Student: The target is the CRISPR type III-B/RAMP module-associated protein Cmr5 from Aquificaceae: MRMKEQIRAGKAYSFVEEVKNTKDSIEGKYKSLAKRLPQMITQNGLLSTLSFLKSKGKGEHELLLKHICEYLAEELSLEKKDCKYLIKELLNMNLERYMFISQEAIYFAIWLKRIAEGELEDDTP

The starting nanobody, numbered sequentially along its chain, is: EVQLVESGGGLVQPGGSLRLSCTASGMIFIIVRMGWYRQAPGNQRELAATIFLDSRTIYADSVKGRFTISRDKNTVYLQMNSLKPEDTAVYYCHLRTISRRFSFNDYWGQGTQVTVSS

The predicted pose of the binder on its target:
């Protein structure tokens, strides 16, 4: 649907612009992580991917986790947008809802990957 | 082909108001940001205000509190209040789009003169 594509693109673009303005110079690391995100979700599942990002806890992983959680919480119309609340919701939802939101996460991750590829600079080794 | 139609400029006294508008038409998939840049004589073009698809806004420090950007579908508006002589410039509408193939494009209007003078 055209509306869904616009929402995905708009949020992804906004998040990438935030990354460009981050003082921590994590732009290239975020780009690399975002490029892998769709495969992480499709291969390992949404909950496992969120768990992995949370376990790393710092820098680009934390920022990417924040972005994914904000997007998904908005998709689920949750009152709180933080990852702790989102993960509780994911653990308690039925299979049909979980499969739906997992697919939304993949679609969003594809947009985030492509926009990051076009807007963010690679790491300087 | 994307076309931009700008309107709303003109001559106004200091302290006055103007409202610029810019409407985009043509084959457009997604407009990710719309905004206004301005260029005074002898200066480089600078961002005045921009609005993103998710409604976040960015304003130049020199216009914060006086200018308000808004968007209605493919039309962007710039409400300019408390105008100062320093706001005198040509204002250019700007769009950034992304295609279905994830290609970014930038489009610019022809420019609208705003003159703030006694």

Tutor: All structures and outcomes here are computed predictions, with no assay behind them.

Student: What does p.Phe52Tyr + p.Phe102Leu do to the nanobody? Its Phe52 rests on target Tyr13 and Glu17, and its Phe102 on Trp111 and Arg114.

Tutor: The variant ranks lower. It has no reliable pose, so neither substitution can be singled out. The starting design remains the template.

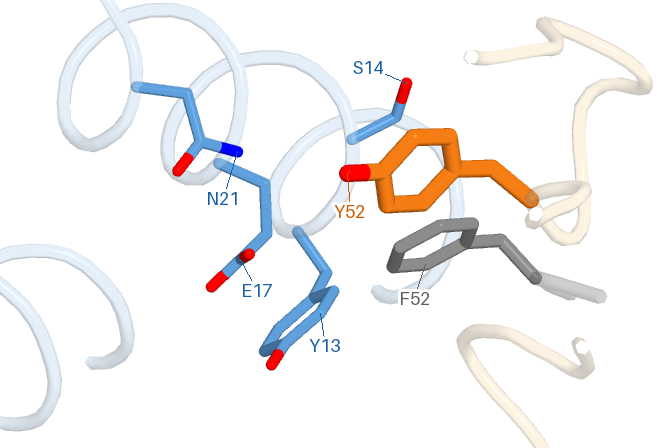
p.Phe52Tyr near target Tyr13 and Glu17, with the old side chain gray, the new one orange and target residues blue. Each close-up shows one of several predicted models, with close polar atoms joined by dashes; a bond that most other predictions lack is treated as absent in the text.

Student: And p.Asp54His + p.Phe104Met? Asp54 forms a salt bridge with target Lys11 and a hydrogen bond with Ser14; Phe104 contacts Tyr13, Ile115, Gly118 and Glu119.

Tutor: It comes out behind in the prediction, with uncertain placement. Giving up a charge pair and an aromatic ring together may be costly.

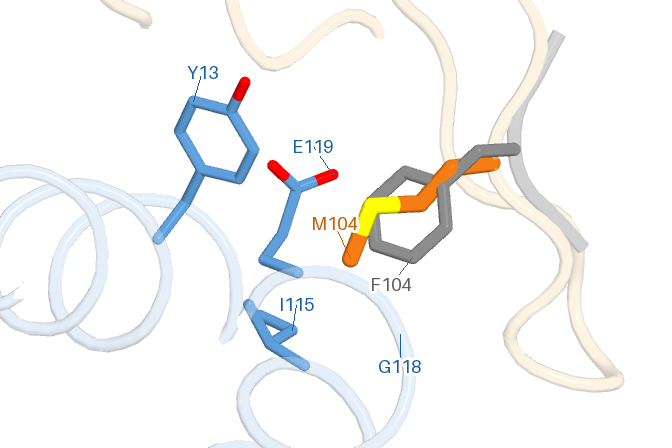
p.Phe104Met beside target Tyr13, Ile115 and Glu119.

Student: In CDR1, Phe29 lies against target Trp111 and Val32 against Tyr13. What about p.Phe29Asn + p.Val32Ala?

Tutor: By the model, binding is less likely. No clear pose emerges, but both substitutions remove nonpolar surface facing target rings.

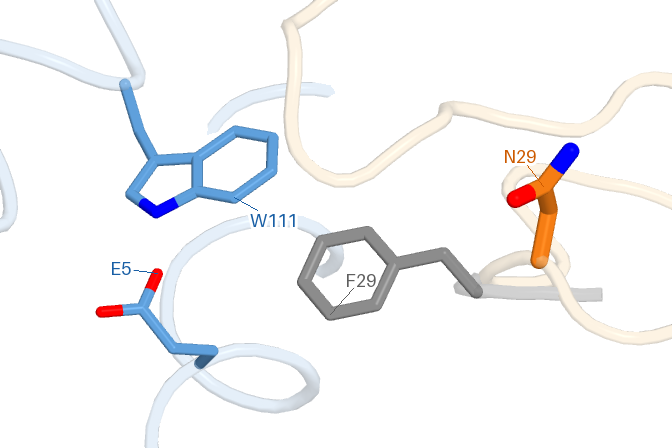
p.Phe29Asn near target Glu5 and Trp111.

Student: How does p.Leu53Ser + p.Ile98Tyr fare? Leu53 covers target Gln6 and Gly10, and Ile98 meets Trp111 and Ile115.

Tutor: It ranks far lower and lacks a dependable pose. Serine may cover too little, or tyrosine may crowd its neighbors.

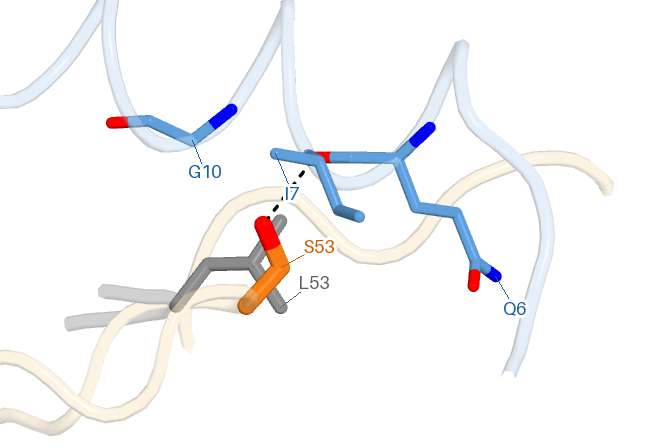
p.Leu53Ser near target Gln6, Ile7 and Gly10.

Student: Consider p.Arg56His + p.Arg96Ile. Arg56 touches and hydrogen-bonds target Ser14; Arg96 does likewise with Tyr13 and pairs with Glu119.

Tutor: This is predicted to be very damaging. The placement is unresolved, though both arginines' polar contacts are at stake.

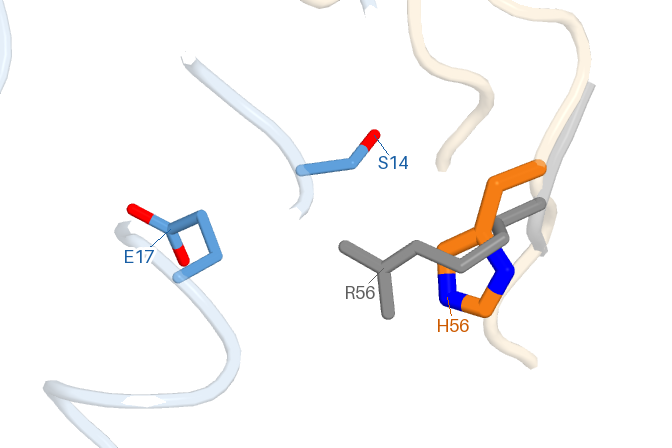
p.Arg56His beside target Ser14 and Glu17.

Student: What of p.Phe29Ser + p.Arg56Leu, replacing the ring on target Trp111 and that hydrogen bond donor to Ser14?

Tutor: The prediction puts it far behind. Without a trustworthy pose, either loss could be responsible.

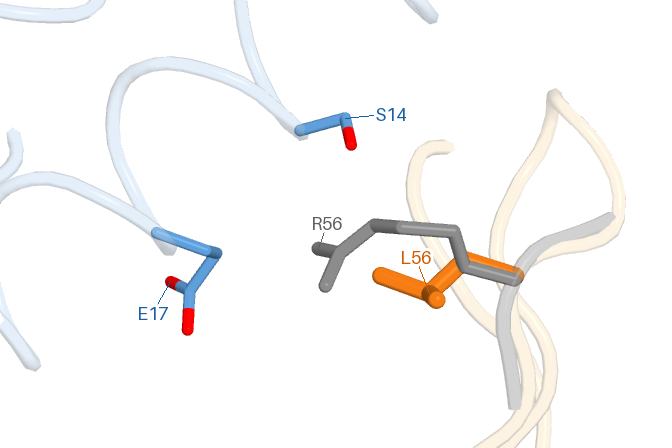
p.Arg56Leu overlaid on the template's pose, near target Ser14 and Glu17.

Student: And p.Phe29Leu + p.Arg33Phe + p.Arg96Glu + p.Phe104Tyr? Phe29 touches target Trp111, the other three touch Tyr13, and Arg96 and Phe104 also reach Glu119.

Tutor: It is much less likely to bind, by the model, which cannot place it firmly. Glu96 might repel target Glu119, but four substitutions obscure the cause.

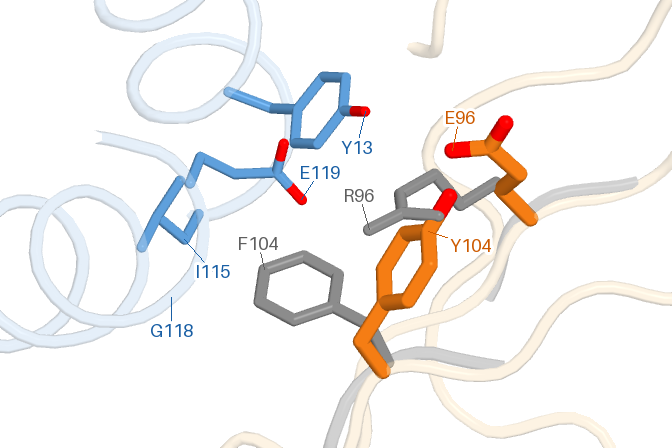
p.Phe104Tyr and p.Arg96Glu overlaid on the template's pose, near target Tyr13 and Glu119.

Student: What happens with p.Asp54Thr + p.Arg56Phe? Both CDR2 residues hydrogen-bond target Ser14, and Asp54 has the Lys11 salt bridge.

Tutor: The variant ranks far higher and becomes the template. The pose shifts: Thr54 nestles against target Lys11, Ser14 and Phe15, while Phe56 lies on Glu18 and Asn21. Nanobody Ile30, Val32 and Leu53 gain target Met3, Gly10 and Lys11, respectively. Lost are the Arg96 salt bridge, Arg33's packing on target Tyr13 and Ile98's on Trp111. Covering this helix face probably outweighs exposed charge pairs, which compete with water, though the credit belongs to both substitutions together.

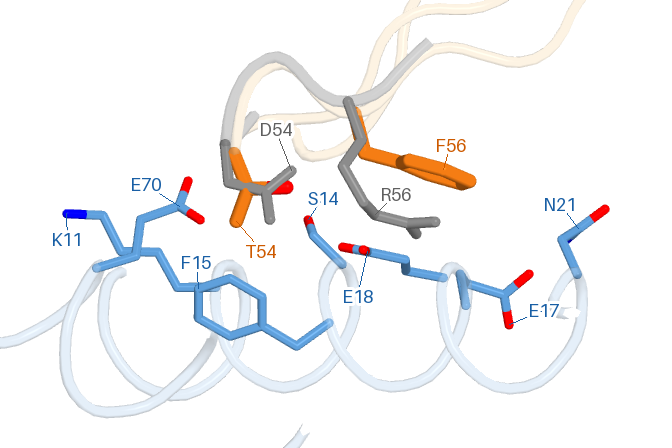
p.Asp54Thr and p.Arg56Phe near target Lys11, Phe15, Glu18 and Asn21, with the old binder overlaid on the new pose.

Student: How about p.Phe52Leu + p.Leu53Met + p.Ile98Val + p.Phe104Ile? Phe52 now spans target Tyr13, Ser14 and Glu17, and Leu53 covers Gly10 and Lys11. Ile98 grazes Gln6 and Ala9, while Phe104 meets Tyr13.

Tutor: It falls far behind in the prediction. In a shifted pose, Leu52 only brushes target Glu17, and both Met53 and Thr54 lose Lys11. Val98 reaches target Tyr13 and Trp111, and Ile104 touches Tyr13 and Glu119, apparently too little to offset the looser CDR2 fit.

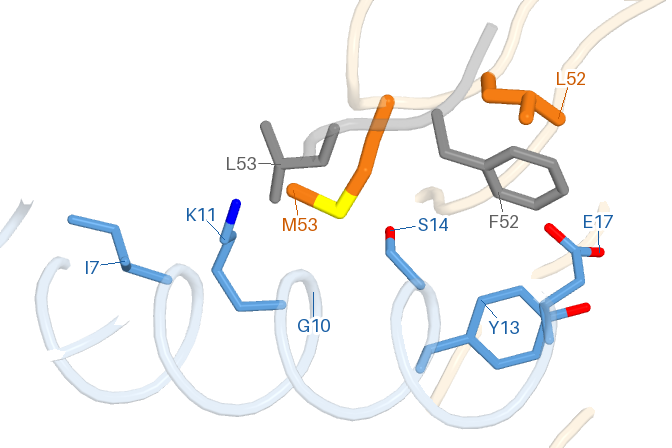
p.Leu53Met and p.Phe52Leu near target Gly10, Lys11, Tyr13 and Glu17.

Student: And p.Phe52Tyr + p.Leu53Met, at those same CDR2 positions over target Gly10, Lys11, Tyr13, Ser14 and Glu17?

Tutor: That ranks far lower, with no settled pose. Flexible methionine may fit less snugly than branched leucine, but its effect is not isolated.

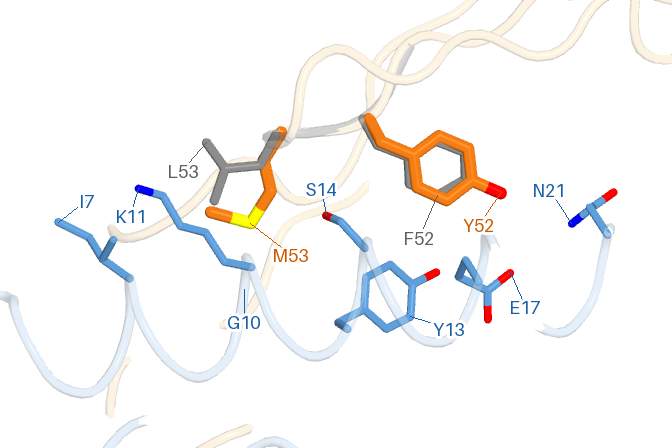
p.Leu53Met and p.Phe52Tyr overlaid on the template's pose, near target Gly10, Lys11 and Glu17.

Student: What about p.Ile28Gly + p.Ile30Val? Ile28 has no consistent target contact, and Ile30 touches target Met3, Gln6 and Ile7.

Tutor: The pair is predicted to be advantageous and joins the template. Gly28's backbone hydrogen-bonds target Gln6, while Val30 keeps Gln6 and Ile7. Backbone bonds to Gln6 also form from nanobody Ile98 and Ser99, as Arg100 trades its own for packing. Less bulk may let both loops close around this glutamine, whose amide can donate and accept hydrogen bonds.

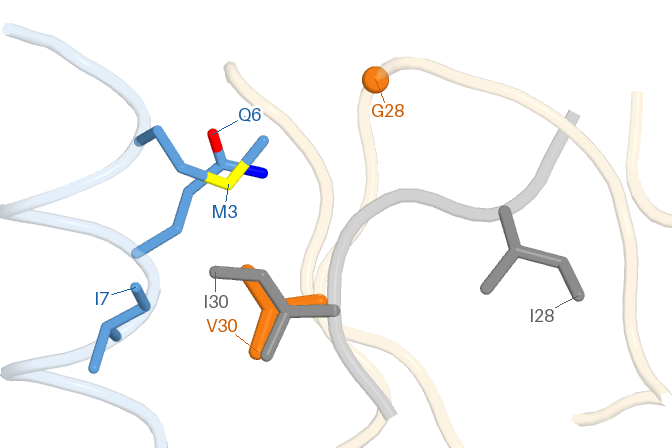
p.Ile30Val and p.Ile28Gly near target Met3, Gln6 and Ile7.

Student: Take p.Val30Ala + p.Arg33Tyr + p.Thr54Tyr + p.Phe104Ala. Val30 sits on target Gln6 and Ile7, and Arg33 skims Tyr13 and Glu17. Thr54 meets Lys11, Ser14 and Phe15; Phe104 meets Tyr13.

Tutor: Predicted binding becomes much less likely, and the pose is uncertain. The alanines may leave gaps, while tyrosine may overfill threonine's space.

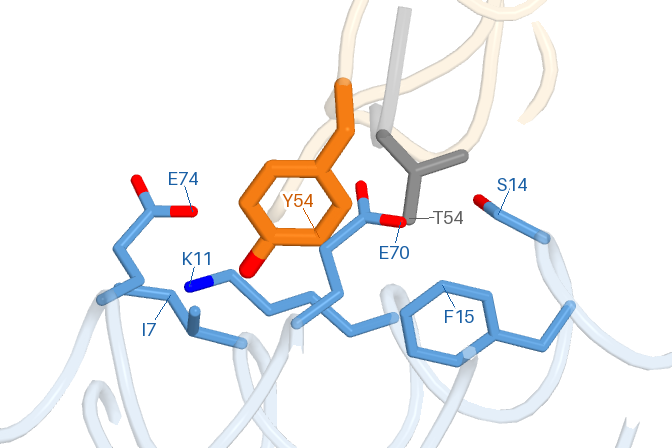
p.Thr54Tyr overlaid on the template's pose, near target Lys11, Ser14 and Phe15.

Student: And p.Val30Thr + p.Arg33Ser + p.Phe56His + p.Arg96Ile? Besides those Val30 and Arg33 contacts, this involves Phe56 on target Glu18 and Asn21, and Arg96's hydrogen bond to Tyr13.

Tutor: The model ranks it far lower. It docks differently: Thr30 hydrogen-bonds target Glu119, His56 and Ile96 merely graze Glu5 and Gln6, and Ser33 has no stable partner. Several anchors seem to vanish together.

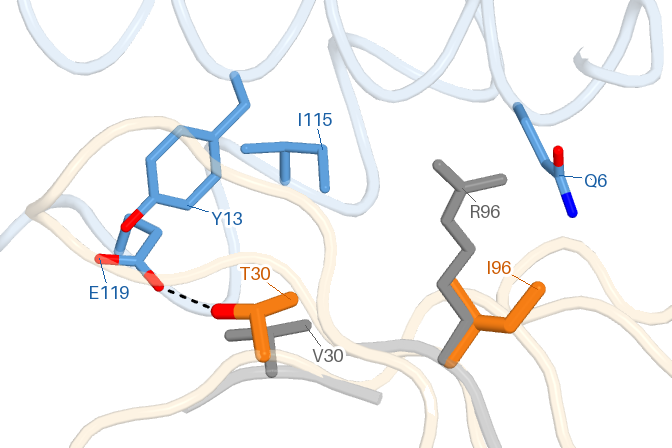
p.Val30Thr and p.Arg96Ile near target Gln6, Tyr13 and Glu119, with the old binder overlaid on the new pose.

Student: What does p.Leu53Ala + p.Arg96Ile do? Leu53 covers target Gly10 and Lys11 and bonds to Ser14 through its backbone; Arg96 bonds to Tyr13.

Tutor: It is predicted to be severely damaging. Ala53 scarcely reaches target Ser14, and Ile96 makes no lasting contact. Nanobody Val32 also loses target Gly10, and Phe52 loses Tyr13. Alanine is probably too short to fill the space over glycine, and isoleucine's side chain cannot hydrogen-bond.

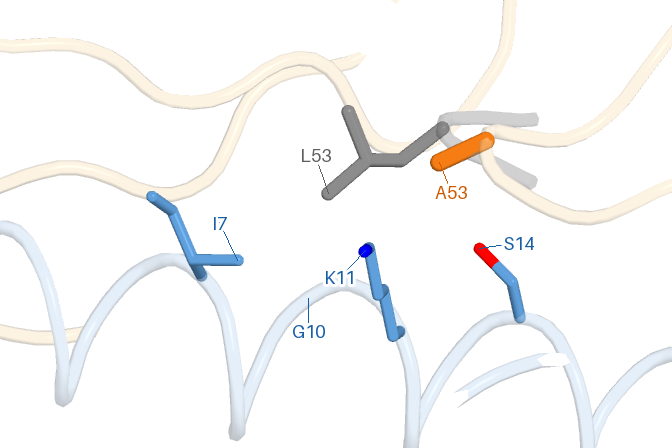
p.Leu53Ala near target Gly10, Lys11 and Ser14.

Student: How about p.Phe52Thr + p.Phe102Trp? Phe52 spans target Tyr13, Ser14 and Glu17, while Phe102 contacts Glu5, Gln6 and Trp111.

Tutor: This comes out behind in the prediction. Trp102 keeps the same partners, but Thr52 retains only target Ser14. Nanobody Arg33 gains a salt bridge to target Glu17, yet Gly28 and Ile98 lose their backbone bonds to Gln6. Either the smaller residue or the larger ring could unsettle the fit.

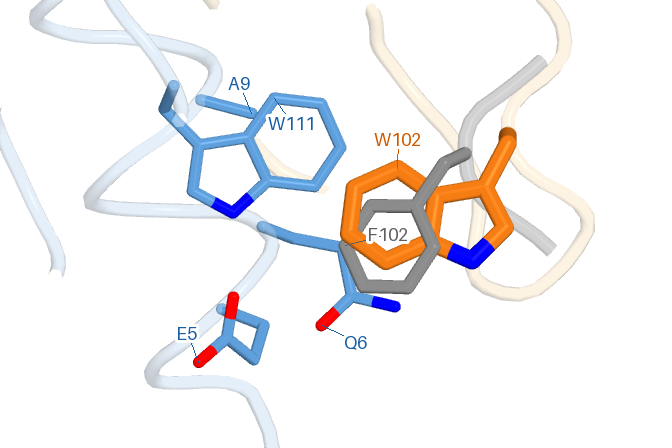
p.Phe102Trp near target Glu5, Gln6, Ala9 and Trp111.

Student: And p.Gly28Leu + p.Val32Ala + p.Phe52Tyr + p.Phe104Gly? Gly28 bonds to target Gln6. The others all touch Tyr13, with Val32 also on Gly10 and Phe52 on Ser14 and Glu17.

Tutor: It ranks far lower, and no convincing pose appears. Added bulk near target Gln6 and reduced packing around Tyr13 are both plausible causes.

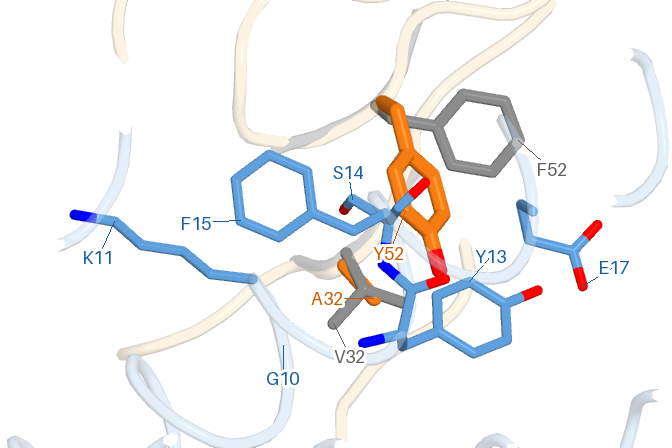
p.Phe52Tyr and p.Val32Ala overlaid on the template's pose, near target Gly10, Tyr13 and Glu17.

Student: What of p.Phe52Tyr + p.Ile58Leu + p.Thr97Ile + p.Ser99Asp? Phe52 lies on target Tyr13, Ser14 and Glu17, and Ile58 on Asn21. Thr97 has no regular contact, and Ser99's backbone bonds to Gln6.

Tutor: By the model it is more likely to bind, so all four enter the template. Tyr52 leaves target Tyr13 but keeps Ser14 and Glu17, adding a hydrogen bond to the latter. Leu58 and Asp99 preserve the old contacts, and Ile97 still has none. New hydrogen bonds join Val32's backbone to target Ser14 and Ser55 to target Glu70, though Arg100 stops packing on Gln6. Tyrosine's hydroxyl suits a carboxylate, but earlier Tyr52 variants rank lower, so any benefit probably depends on the accompanying residues.

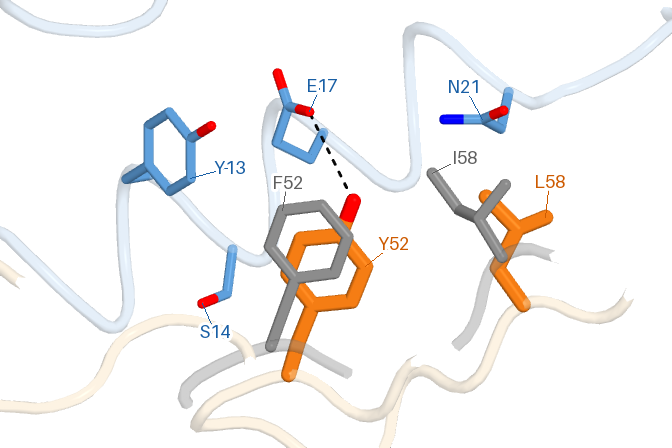
p.Phe52Tyr and p.Ile58Leu near target Ser14, Glu17 and Asn21.

Student: And p.Leu53Thr + p.Thr54Asn + p.Arg96Leu + p.Phe102Leu? Leu53 covers target Gly10 and Lys11; Thr54 meets Lys11, Ser14 and Phe15. Arg96 touches and bonds to Tyr13, and Phe102 spans Glu5, Gln6, Ala9 and Trp111.

Tutor: The prediction leaves it far behind. Thr53 hydrogen-bonds target Ser14, but neither it nor Asn54 packs on Lys11. Leu96 touches target Tyr13 without bonding, and Leu102 loses Ala9. Val32 also loses target Gly10 and Ser14, and Ser55 its backbone bond to Glu70. One new hydrogen bond apparently cannot repay these losses.

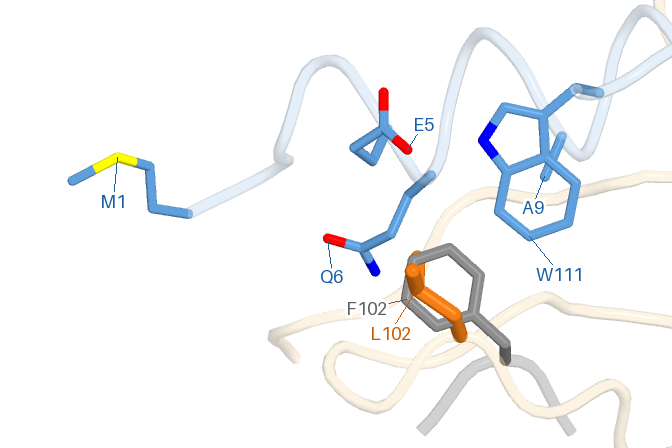
p.Phe102Leu near target Glu5, Gln6, Ala9 and Trp111.

Student: Which design ranks highest overall?

Tutor: The one carrying p.Ile28Gly + p.Ile30Val + p.Phe52Tyr + p.Asp54Thr + p.Arg56Phe + p.Ile58Leu + p.Thr97Ile + p.Ser99Asp. It ranks far above the start, with a confidently predicted interface: EVQLVESGGGLVQPGGSLRLSCTASGMGFVIVRMGWYRQAPGNQRELAATIYLTSFTLYADSVKGRFTISRDKNTVYLQMNSLKPEDTAVYYCHLRIIDRRFSFNDYWGQGTQVTVSS

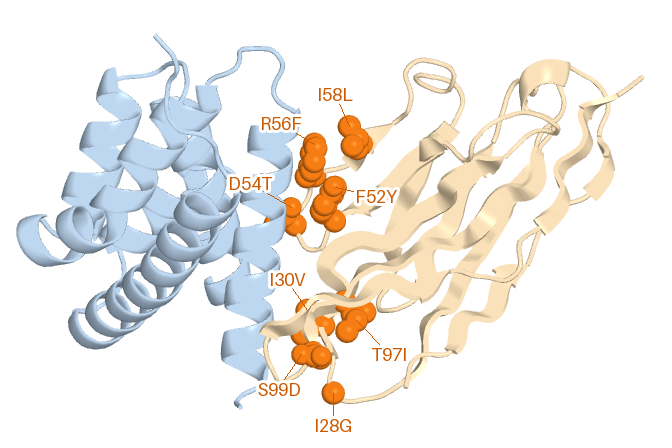
The final complex, with the target pale blue, the nanobody pale orange and side chains differing from the start as orange spheres.

Student: So what does this target want from a binder?

Tutor: The predictions favor close coverage of the target helix from Glu5 to Asn21. In the nanobody, that means branched, nonpolar Val32 and Leu53 over target Gly10, compact Thr54 against Lys11 and Phe15, and aromatic Phe56 across Glu17, Glu18 and Asn21.

Small Gly28 and Val30 sit beside target Gln6, which bonds to the nanobody backbone at 28, 98 and 99. Nanobody Tyr52, Ser55 and Arg96 supply hydrogen bonds to target Glu17, Glu70 and Tyr13, respectively, while the rings of Phe102 and Phe104 cover target Trp111 and Tyr13.

The predictions argue against shrinking Val32 or Leu53, removing the ring at 52, 102 or 104, replacing Arg96, or preserving salt bridges at the expense of packing. Since every variant combines substitutions, these preferences remain inferences about individual positions.